# Design review: a minibinder for a Microbulbifer probable chorismate pyruvate-lyase

The starting design was a 63-residue, three-helix minibinder modelled against a probable chorismate pyruvate-lyase from Microbulbifer.

Target sequence: MHQSPFVPAGDWQGRPFEPAQSQPPENLMPWLAYTGSLTAALKQLSGGDFSVRVLGQSWQLPRAEECRALNLNRRSRALVREVLLLGCGQPWVYARSVLPLRSLQGKSRNLRSLDSRPLGELLFSEPGIRRGEIEFNQLRRNPDLQAQGLCNEGDNVWGRRSIFWLRGKPLLVAEAFLTHFRPDGPPIAPTNQ

Starting binder sequence: NDFDINDFFRVVDRLASDPGMTIAEFARKVREYLKEFFPDPEEEELVKFLVQVALVVAYPSPQ

Computed backbone of the complex, before any changes:
């Protein structure tokens, strides 16, 4: 049985939190809204002490809200991948990706005119990755996973979610900033990126 | 062929954890790995898709 460490506490919302709602810490909002490379910013913040720990990866039925966001029926299978992004040896970010099986089943034959083109040209001349609007939420810890030490008991965490369209096929990515992640400034893009 | 999606993500995670890795070099290395399993021109769409999956998972939001 596979259970996610974190689940949405409410509905995903496309606007920043309203004044009447609970607010994320002031120093976290720039990270929640950051549209650059989160991994690169985390590597920068950690001074290069960055790693990935896989919590689980398996074919599952996505959650109902994920099916709606991905425009899938409730019986669609997806590869669900959950990881921790570790900075300075601490769990900073929980990340969940949902890759529909249907996304692996492409219509490559619709690109017959590309068979003689240089491969590099095809890769970089095609439409890029398209990101939908970032959506925000709080996530609550799954009580069955308290022993894994991913956050303090009772803490909700702040999260974001986006749908990415990759060659017209959707991929869902959600991230949650964990209790040990306490940045003192906004994300900074690496200078050599 | 012997392609395994779990092995693919292990490669992605290892490359993403490399402190000297640039996004461009990451994409090139991921593509090299995938071409070992999907060398045929008819498989190019799958290769491009999987490179983009790796980019999103490891370096979300180049936009």
């Amino acid at each position: 049985m596979h259970q996610s460490p974190f689940v949405p506490a409410g509905d995903w919302q496309g606007r920043p939190f309203e004044p009447a709602q609970s607010q994320p810490p002031e120093n976290l909002m720039p990270w929640l809204a950051y549209t650059g490379s989160l991994t690169a910013a985390l590597k920068q913040l950690s001074g290069g002490d960055f790693s990935v720990r896989v919590l689980g990866q398996s074919w599952q039925l996505p959650r109902a809200e994920e099916c709606r966001a991905l425009n899938l029926n409730r019986r669609s299978r997806a590869l669900v991948r959950e990881v921790l992004l570790l900075g300075c040896g601490q769990p900073w970010v929980y990340a969940r990706s949902v890759l529909p099986l249907r996304s692996l089943q492409g219509k490559s034959r619709n690109l017959r005119s590309l068979d003689s083109r240089p491969l590099g040209e095809l890769l970089f001349s095609e439409p890029g990755i398209r990101r939908g609007e970032i959506e925000f939420n709080q996530l609550r810890r799954n009580p069955d996973l308290q022993a894994q030490g991913l956050c303090n008991e009772g803490d909700n965490v702040w999260g974001r979610r986006s749908i990415f369209w990759l060659r017209g096929k959707p991929l869902l990515v959600a991230e949650a900033f964990l209790t040990h992640f306490r940045p003192d400034g906004p994300p900074i893009a690496p200078t050599n990126q | 062929n012997d392609f395994d999606i779990n092995d693919f993500f292990r490669v992605v995670d290892r490359l993403a954890s490399d402190p000297g890795m640039t996004i461009a070099e990451f994409a090139r290395k991921v593509r090299e790995y995938l071409k070992e399993f999907f060398p045929d021109p008819e498989e190019e769409e799958l290769v491009k898709f999987l490179v983009q999956v790796a980019l999103v998972v490891a370096y979300p939001s180049p936009q």

The binder sat mainly on its first and third helices. Helix 1 lay across target strand residues Val52, Gln57, Leu79 and Arg81. Helix 3 covered a hydrophobic patch formed by target Ile129, Phe164, Leu166 and Leu171, with target Arg167 near its beginning. A short tail continued past target Gly36.

All structures and binding effects described here were computed, and none was measured. Each trial made one mutation in the baseline, meaning the best design up to that point.

## Trial 1: F9A

The predicted call on F9A was far worse binding. In helix 1, binder Phe9 had rested against target Gln57, Leu79 and Arg81, whereas the alanine variant could not be placed reliably on the target. A phenyl ring can cover both a leucine and the aliphatic stems of polar side chains, and a methyl group probably left that surface bare. The starting design remained the baseline.

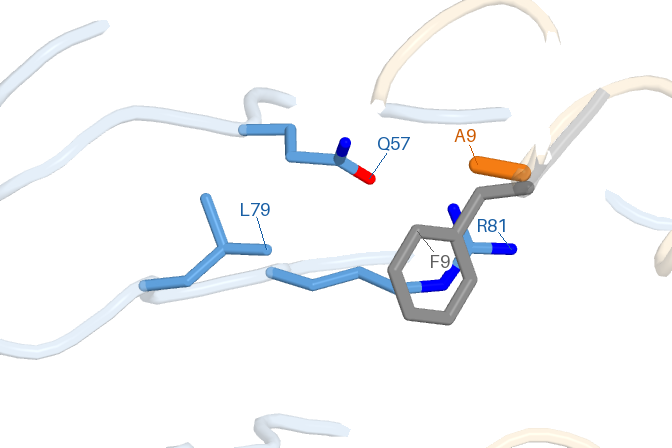
F9A beside target Gln57, Leu79 and Arg81, with the old side chain in gray, the new one in orange and target residues in blue. Only one of the repeated predictions is pictured each time, with dashes for its possible hydrogen bonds; only those that persist from model to model count as bonds in the text.

## Trial 2: S61R

Once S61R was in the sequence, predicted affinity was much lower. Binder Ser61, in the tail, had lain against target loop residue Gly36, and with arginine no dependable binding mode emerged. Contact with glycine implies a close approach to the backbone, which may have left too little room for a long, charged side chain. Serine was kept.

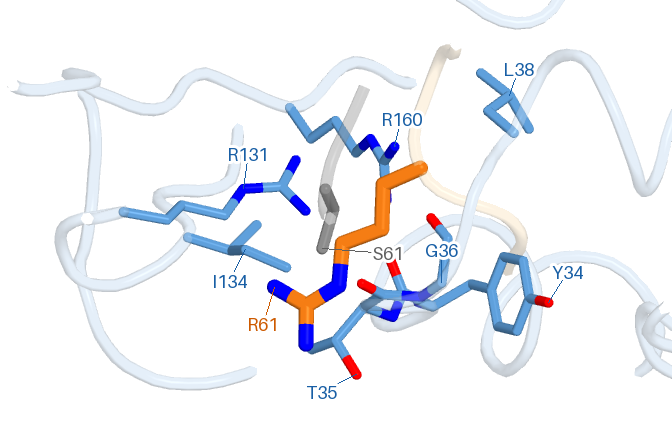
S61R laid onto the earlier design's pose, near target residues including Gly36, Leu38, Arg131 and Arg160.

## Trial 3: S17Q

Compared with the baseline, S17Q produced tighter modelled binding. At the end of helix 1, binder Ser17 had touched target Ser51 and hydrogen-bonded to the backbone of target Val52. Glutamine preserved both interactions and also packed against Val52. Its longer side chain plausibly covered more of the strand while still offering the backbone a polar partner. S17Q entered the baseline.

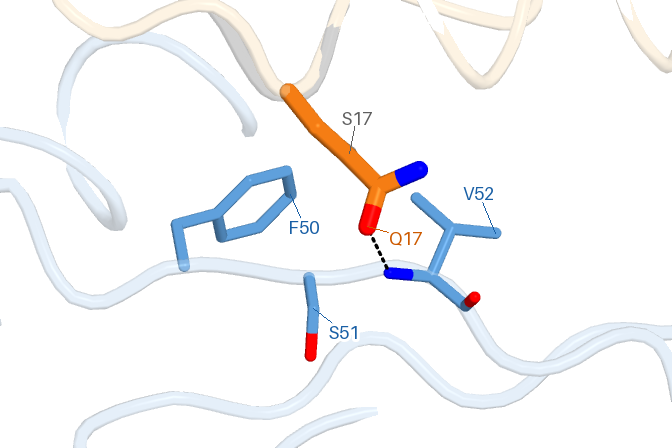
S17Q with target Phe50, Ser51 and Val52.

## Trial 4: L46D

In a word, the prediction for L46D was worse, and by a wide margin. Binder Leu46, in helix 3, had only grazed target Leu104, yet the aspartate variant yielded no trustworthy complex. So faint a contact did not explain the loss. The leucine may have supported the binder's own fold, or its surroundings may have been too nonpolar for a carboxylate. The mutation was dropped.

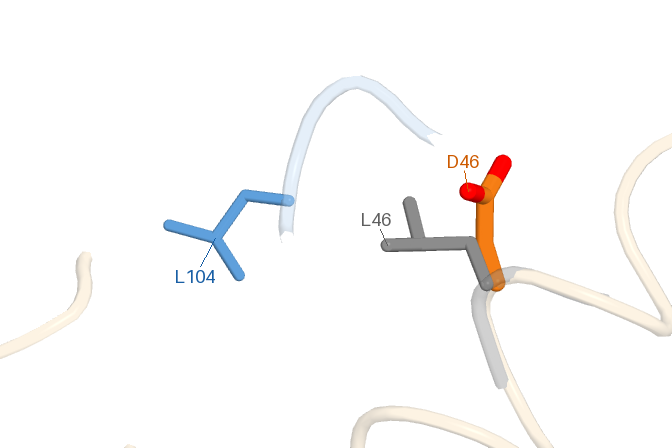
L46D superimposed on the earlier design's pose, beside target Leu104.

## Trial 5: Q17R

In terms of binding the target, Q17R was predicted to make the binder far inferior to the baseline. Binder Gln17 had contacted target Ser51 and Val52 and bonded to the Val52 backbone, but arginine left the binder's placement uncertain. Since serine and glutamine were both accommodated, the site seemed to suit a neutral polar group, with arginine perhaps too long or unfavorably charged. Gln17 stayed.

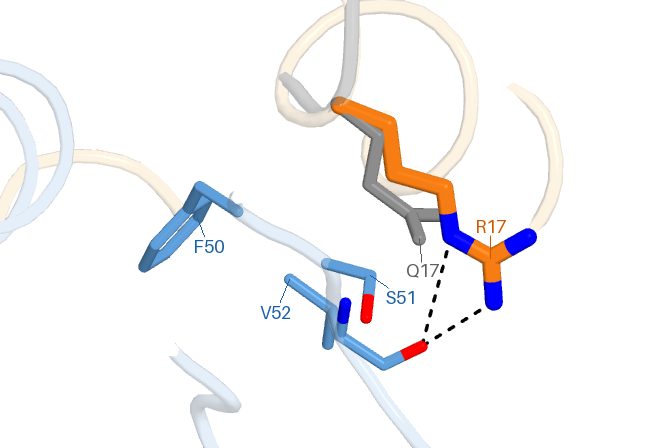
Q17R alongside target Phe50, Ser51 and Val52.

## Trial 6: L50S

For L50S, the computed verdict was far worse. Binder Leu50, a turn along helix 3 from Leu46, had also made only glancing contact with target Leu104. The serine variant had no well-defined position on the target. Direct contacts offered little explanation, although a small polar residue with a weaker helical preference could have destabilized the helix or its packing. Leucine was retained.

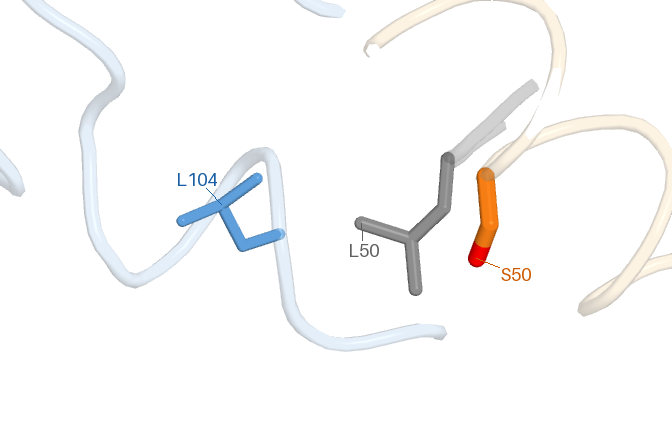
L50S next to target Leu104.

## Trial 7: F49E

With F49E in place, expected affinity fell sharply. Binder Phe49, in helix 3, had nestled among target Leu99, Ser103, Leu104, Leu166 and Lys169. No convincing complex was obtained with glutamate. Although a carboxylate might in principle pair with the lysine, it would be costly to bury among leucines, and the ring's broad nonpolar surface was probably missed as well. The baseline kept Phe49.

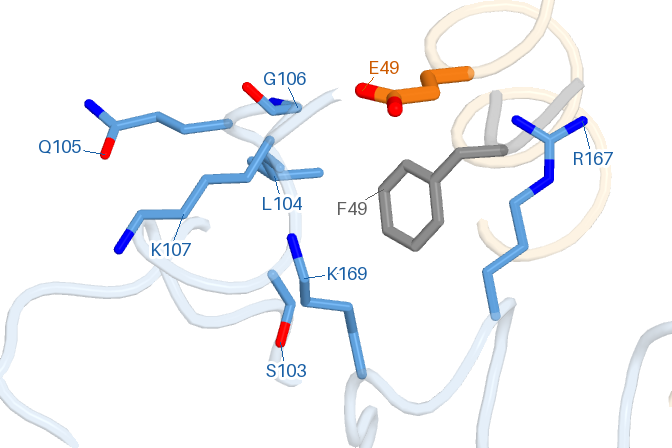
F49E with nearby target residues including Ser103, Leu104, Lys107, Arg167 and Lys169.

## Trial 8: L46Y

Set against the baseline, L46Y gave much looser predicted binding. Binder Leu46 had merely brushed target Leu104, and tyrosine, like aspartate before it, left the complex unresolved. That a small acid and a large aromatic both fared badly suggested a need for leucine's size and nonpolar character, possibly within the binder itself. Leu46 was left as it was.

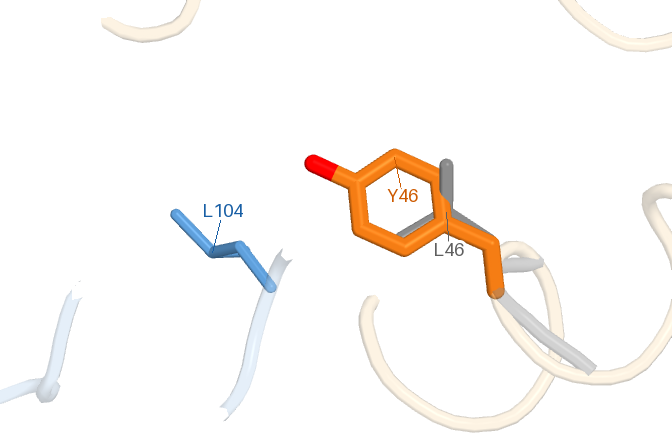
L46Y overlaid on the earlier design's pose, with target Leu104.

## Trial 9: E45Y

One word summed up the computed effect of E45Y: worse. Binder Glu45, early in helix 3, had formed a salt bridge with target Arg167. Tyrosine instead leaned against target Ser108 and Arg167. Elsewhere, binder Phe49 lost contact with target Leu99, and binder Lys48 lost both its packing and its like-charge proximity to Arg167.

The new packing and the relief of that repulsion apparently did not repay the lost charge pair and neighboring contacts. Glu45 was kept.

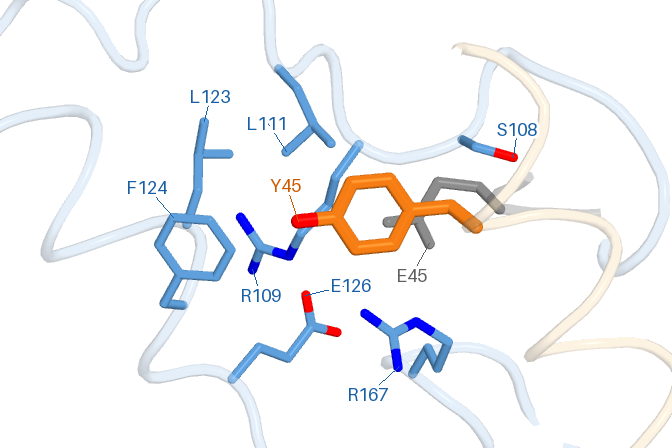
E45Y among target residues including Ser108, Arg109, Glu126 and Arg167.

## Trial 10: F9A

As a binder of the target, the F9A variant, now carrying Gln17, was expected to be greatly inferior to the baseline. Binder Phe9 had still covered target Gln57, Leu79 and Arg81, and removing the ring again left no reliable placement. The added contact at the end of helix 1 evidently could not substitute for it. The mutation was discarded.

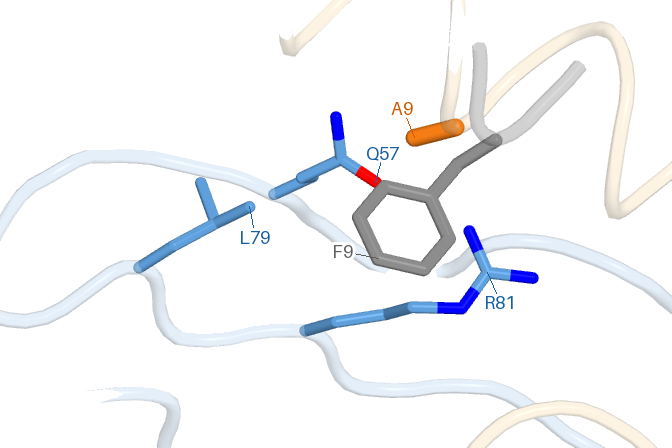
F9A shown with target Gln57, Leu79 and Arg81.

## Trial 11: S61R

S61R, repeated in the Gln17 background, drew a predicted call of far worse. Here binder Ser61 had only skimmed target Thr35, Gly36, Ser37, Arg131 and Phe164. The arginine variant again lacked a credible bound arrangement. With so little contact to lose, the likelier cause was what arginine introduced: bulk beside the target loop and positive charge near Arg131. Ser61 remained.

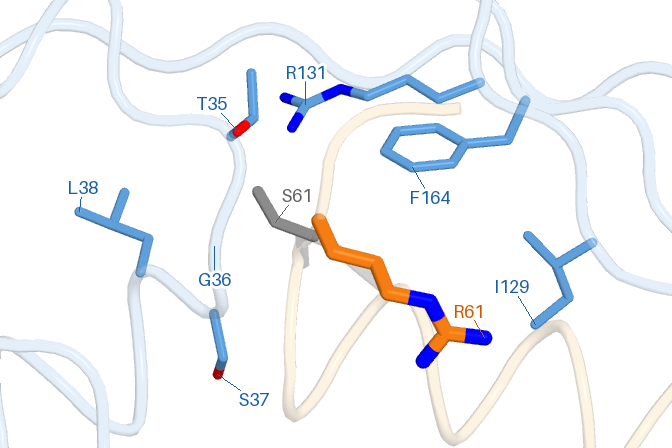
S61R placed on the earlier design's pose, with target residues including Gly36, Ser37, Arg131 and Phe164.

## Trial 12: K48H

After K48H was introduced, computed affinity was far lower. Binder Lys48, in helix 3, had made a salt bridge with target Glu126 while lying against the like-charged target Arg167. The histidine variant could not be positioned with any certainty. Histidine is shorter and mostly neutral, so it probably gave up the Glu126 pairing, which seemed to matter more than the nearby repulsion. The lysine was retained.

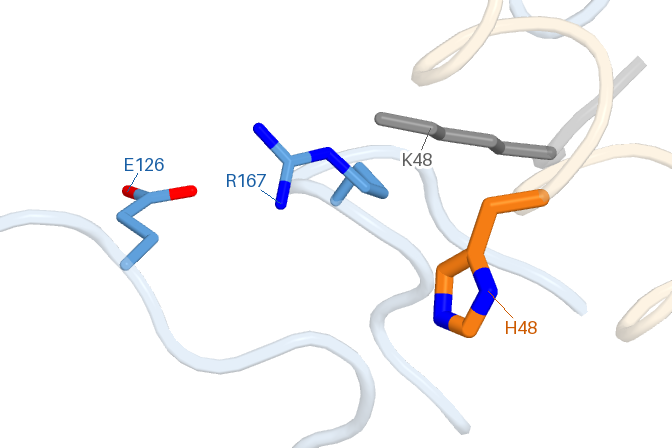
K48H with target Glu126 and Arg167.

## Trial 13: Q63P

Relative to the baseline, Q63P led to tighter predicted binding. Gln63, the binder's last residue, had scarcely reached target Ile129 and Arg130, whereas proline settled against target Arg131.

Contacts also shifted farther away. Binder Asp18 regained a backbone hydrogen bond to target Lys43 that the starting design had made. Target Leu99 gained binder Phe9 but lost Phe49 and Val53, and target Arg167 exchanged binder Gln52 for Phe49. Proline may have helped by stiffening the tail and offering a compact packing surface, though the distant shifts could also have contributed. Q63P joined S17Q in the baseline.

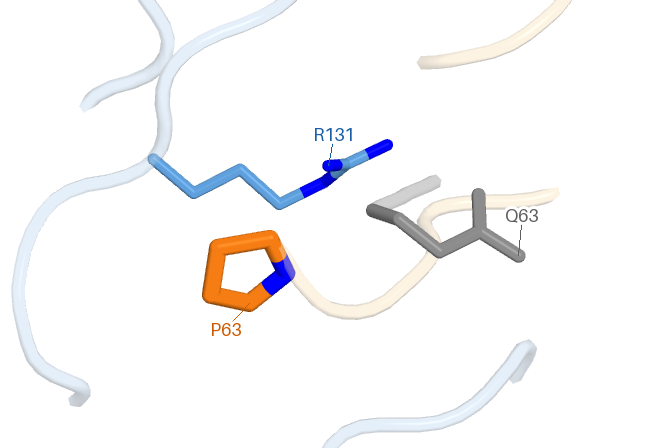
Q63P beside target Arg131.

## Trial 14: F9D

Put briefly, the prediction for F9D was much worse. Binder Phe9 had by now been touching target Leu99 as well as Gln57, Leu79 and Arg81, and the aspartate variant produced no dependable complex. A possible charge partner in Arg81 was not enough. Together with the alanine results, this pointed to a need for a large nonpolar surface here. Phe9 stayed.

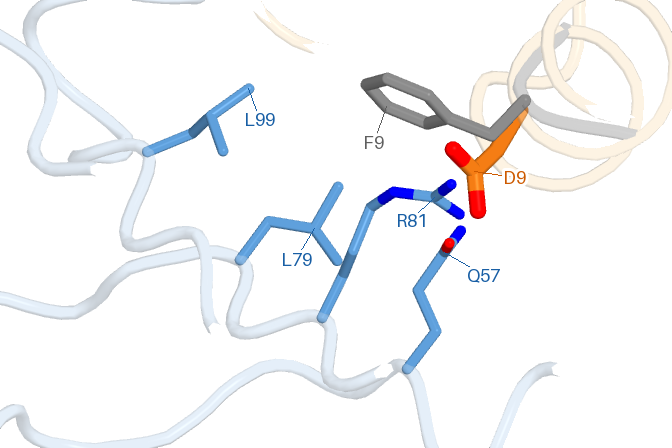
F9D laid over the earlier design's pose, with target Gln57, Leu79, Arg81 and Leu99.

## Trial 15: P60N

For binding the target, P60N was predicted to make the design far superior to the baseline. Binder Pro60, just past helix 3, had made only marginal contact with target Gly36, Ser37, Leu38, Phe164 and Glu175. Asparagine packed against Leu38 and hydrogen-bonded to target Arg131 and Glu175. Its amide can accept a bond from arginine and donate one to glutamate, which proline cannot do, and this probably explained much of the gain.

Meanwhile, binder Phe49 and Val53 returned to target Leu99, and binder Gln52 to target Arg167. Packing was lost between binder Phe9 and Leu99, binder Phe49 and Arg167, and binder Tyr59 and target Ser37. P60N was carried forward.

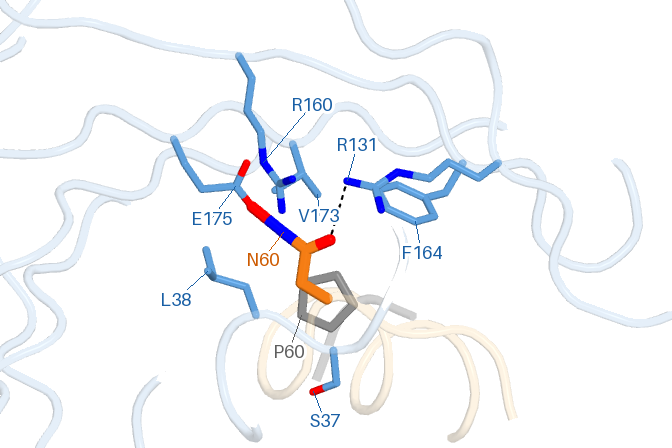
P60N amid target residues including Leu38, Arg131, Phe164 and Glu175.

## Trial 16: D13Q

On D13Q, the modelled call was far worse. Binder Asp13, a turn from Phe9 in helix 1, had formed a salt bridge with target Arg81. With glutamine, no reliable bound structure was found. A neutral amide can hydrogen-bond but cannot balance the arginine's charge, so the lost pairing was the likely cause, perhaps compounded by the extra length. Asp13 was kept.

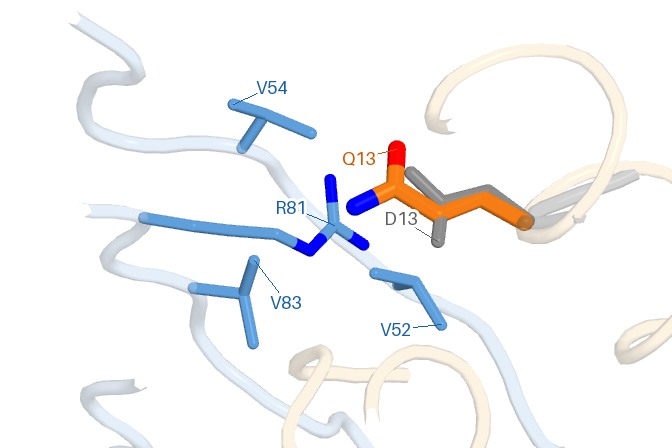
D13Q mapped onto the earlier design's pose, near target Val52, Val54, Arg81 and Val83.

## The final design

The best design overall came from trial 15 and combined S17Q, P60N and Q63P. Its predicted binding was far better than that of the starting design, and its interface was modelled with confidence.

Final binder sequence: NDFDINDFFRVVDRLAQDPGMTIAEFARKVREYLKEFFPDPEEEELVKFLVQVALVVAYNSPP

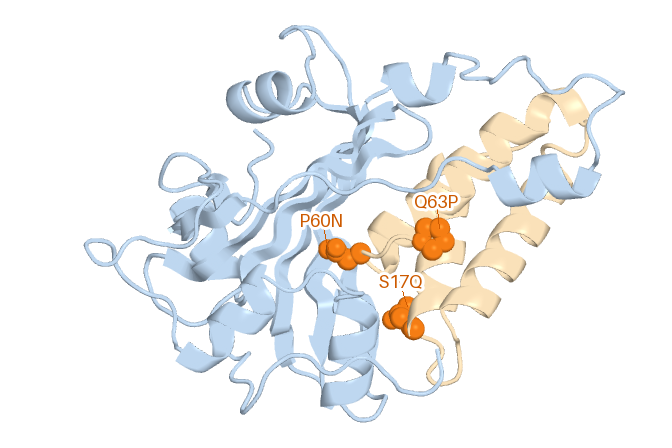
The whole final complex, with the target in pale blue, the binder in pale orange and side chains that differ from the start as orange spheres.

## What this target wants from a binder

The predictions favored large hydrophobic anchors on both contact helices: binder Phe9 over target Leu79 and Arg81, and binder Phe49 against target Leu99 and Leu166. Beside them, they favored complementary charges, with binder Asp13 facing target Arg81, binder Glu45 facing target Arg167, and binder Lys48 facing target Glu126. Binder Val53, Leu55 and Val56 covered further hydrophobic surface, but were never varied.

The predicted gains lay at helix ends and in the tail. Neutral amides suited binder position 17, against the target Val52 backbone, and especially position 60, between target Arg131 and Glu175. Proline was favored at binder position 63, where it finally rested on target Ile129.

The predictions argued against shrinking Phe9, putting an acid at either aromatic anchor, neutralizing the salt bridges, or placing arginine at binder position 17 or 61. They also favored keeping binder Leu46 and Leu50, which tolerated none of the replacements tried despite hardly contacting the target.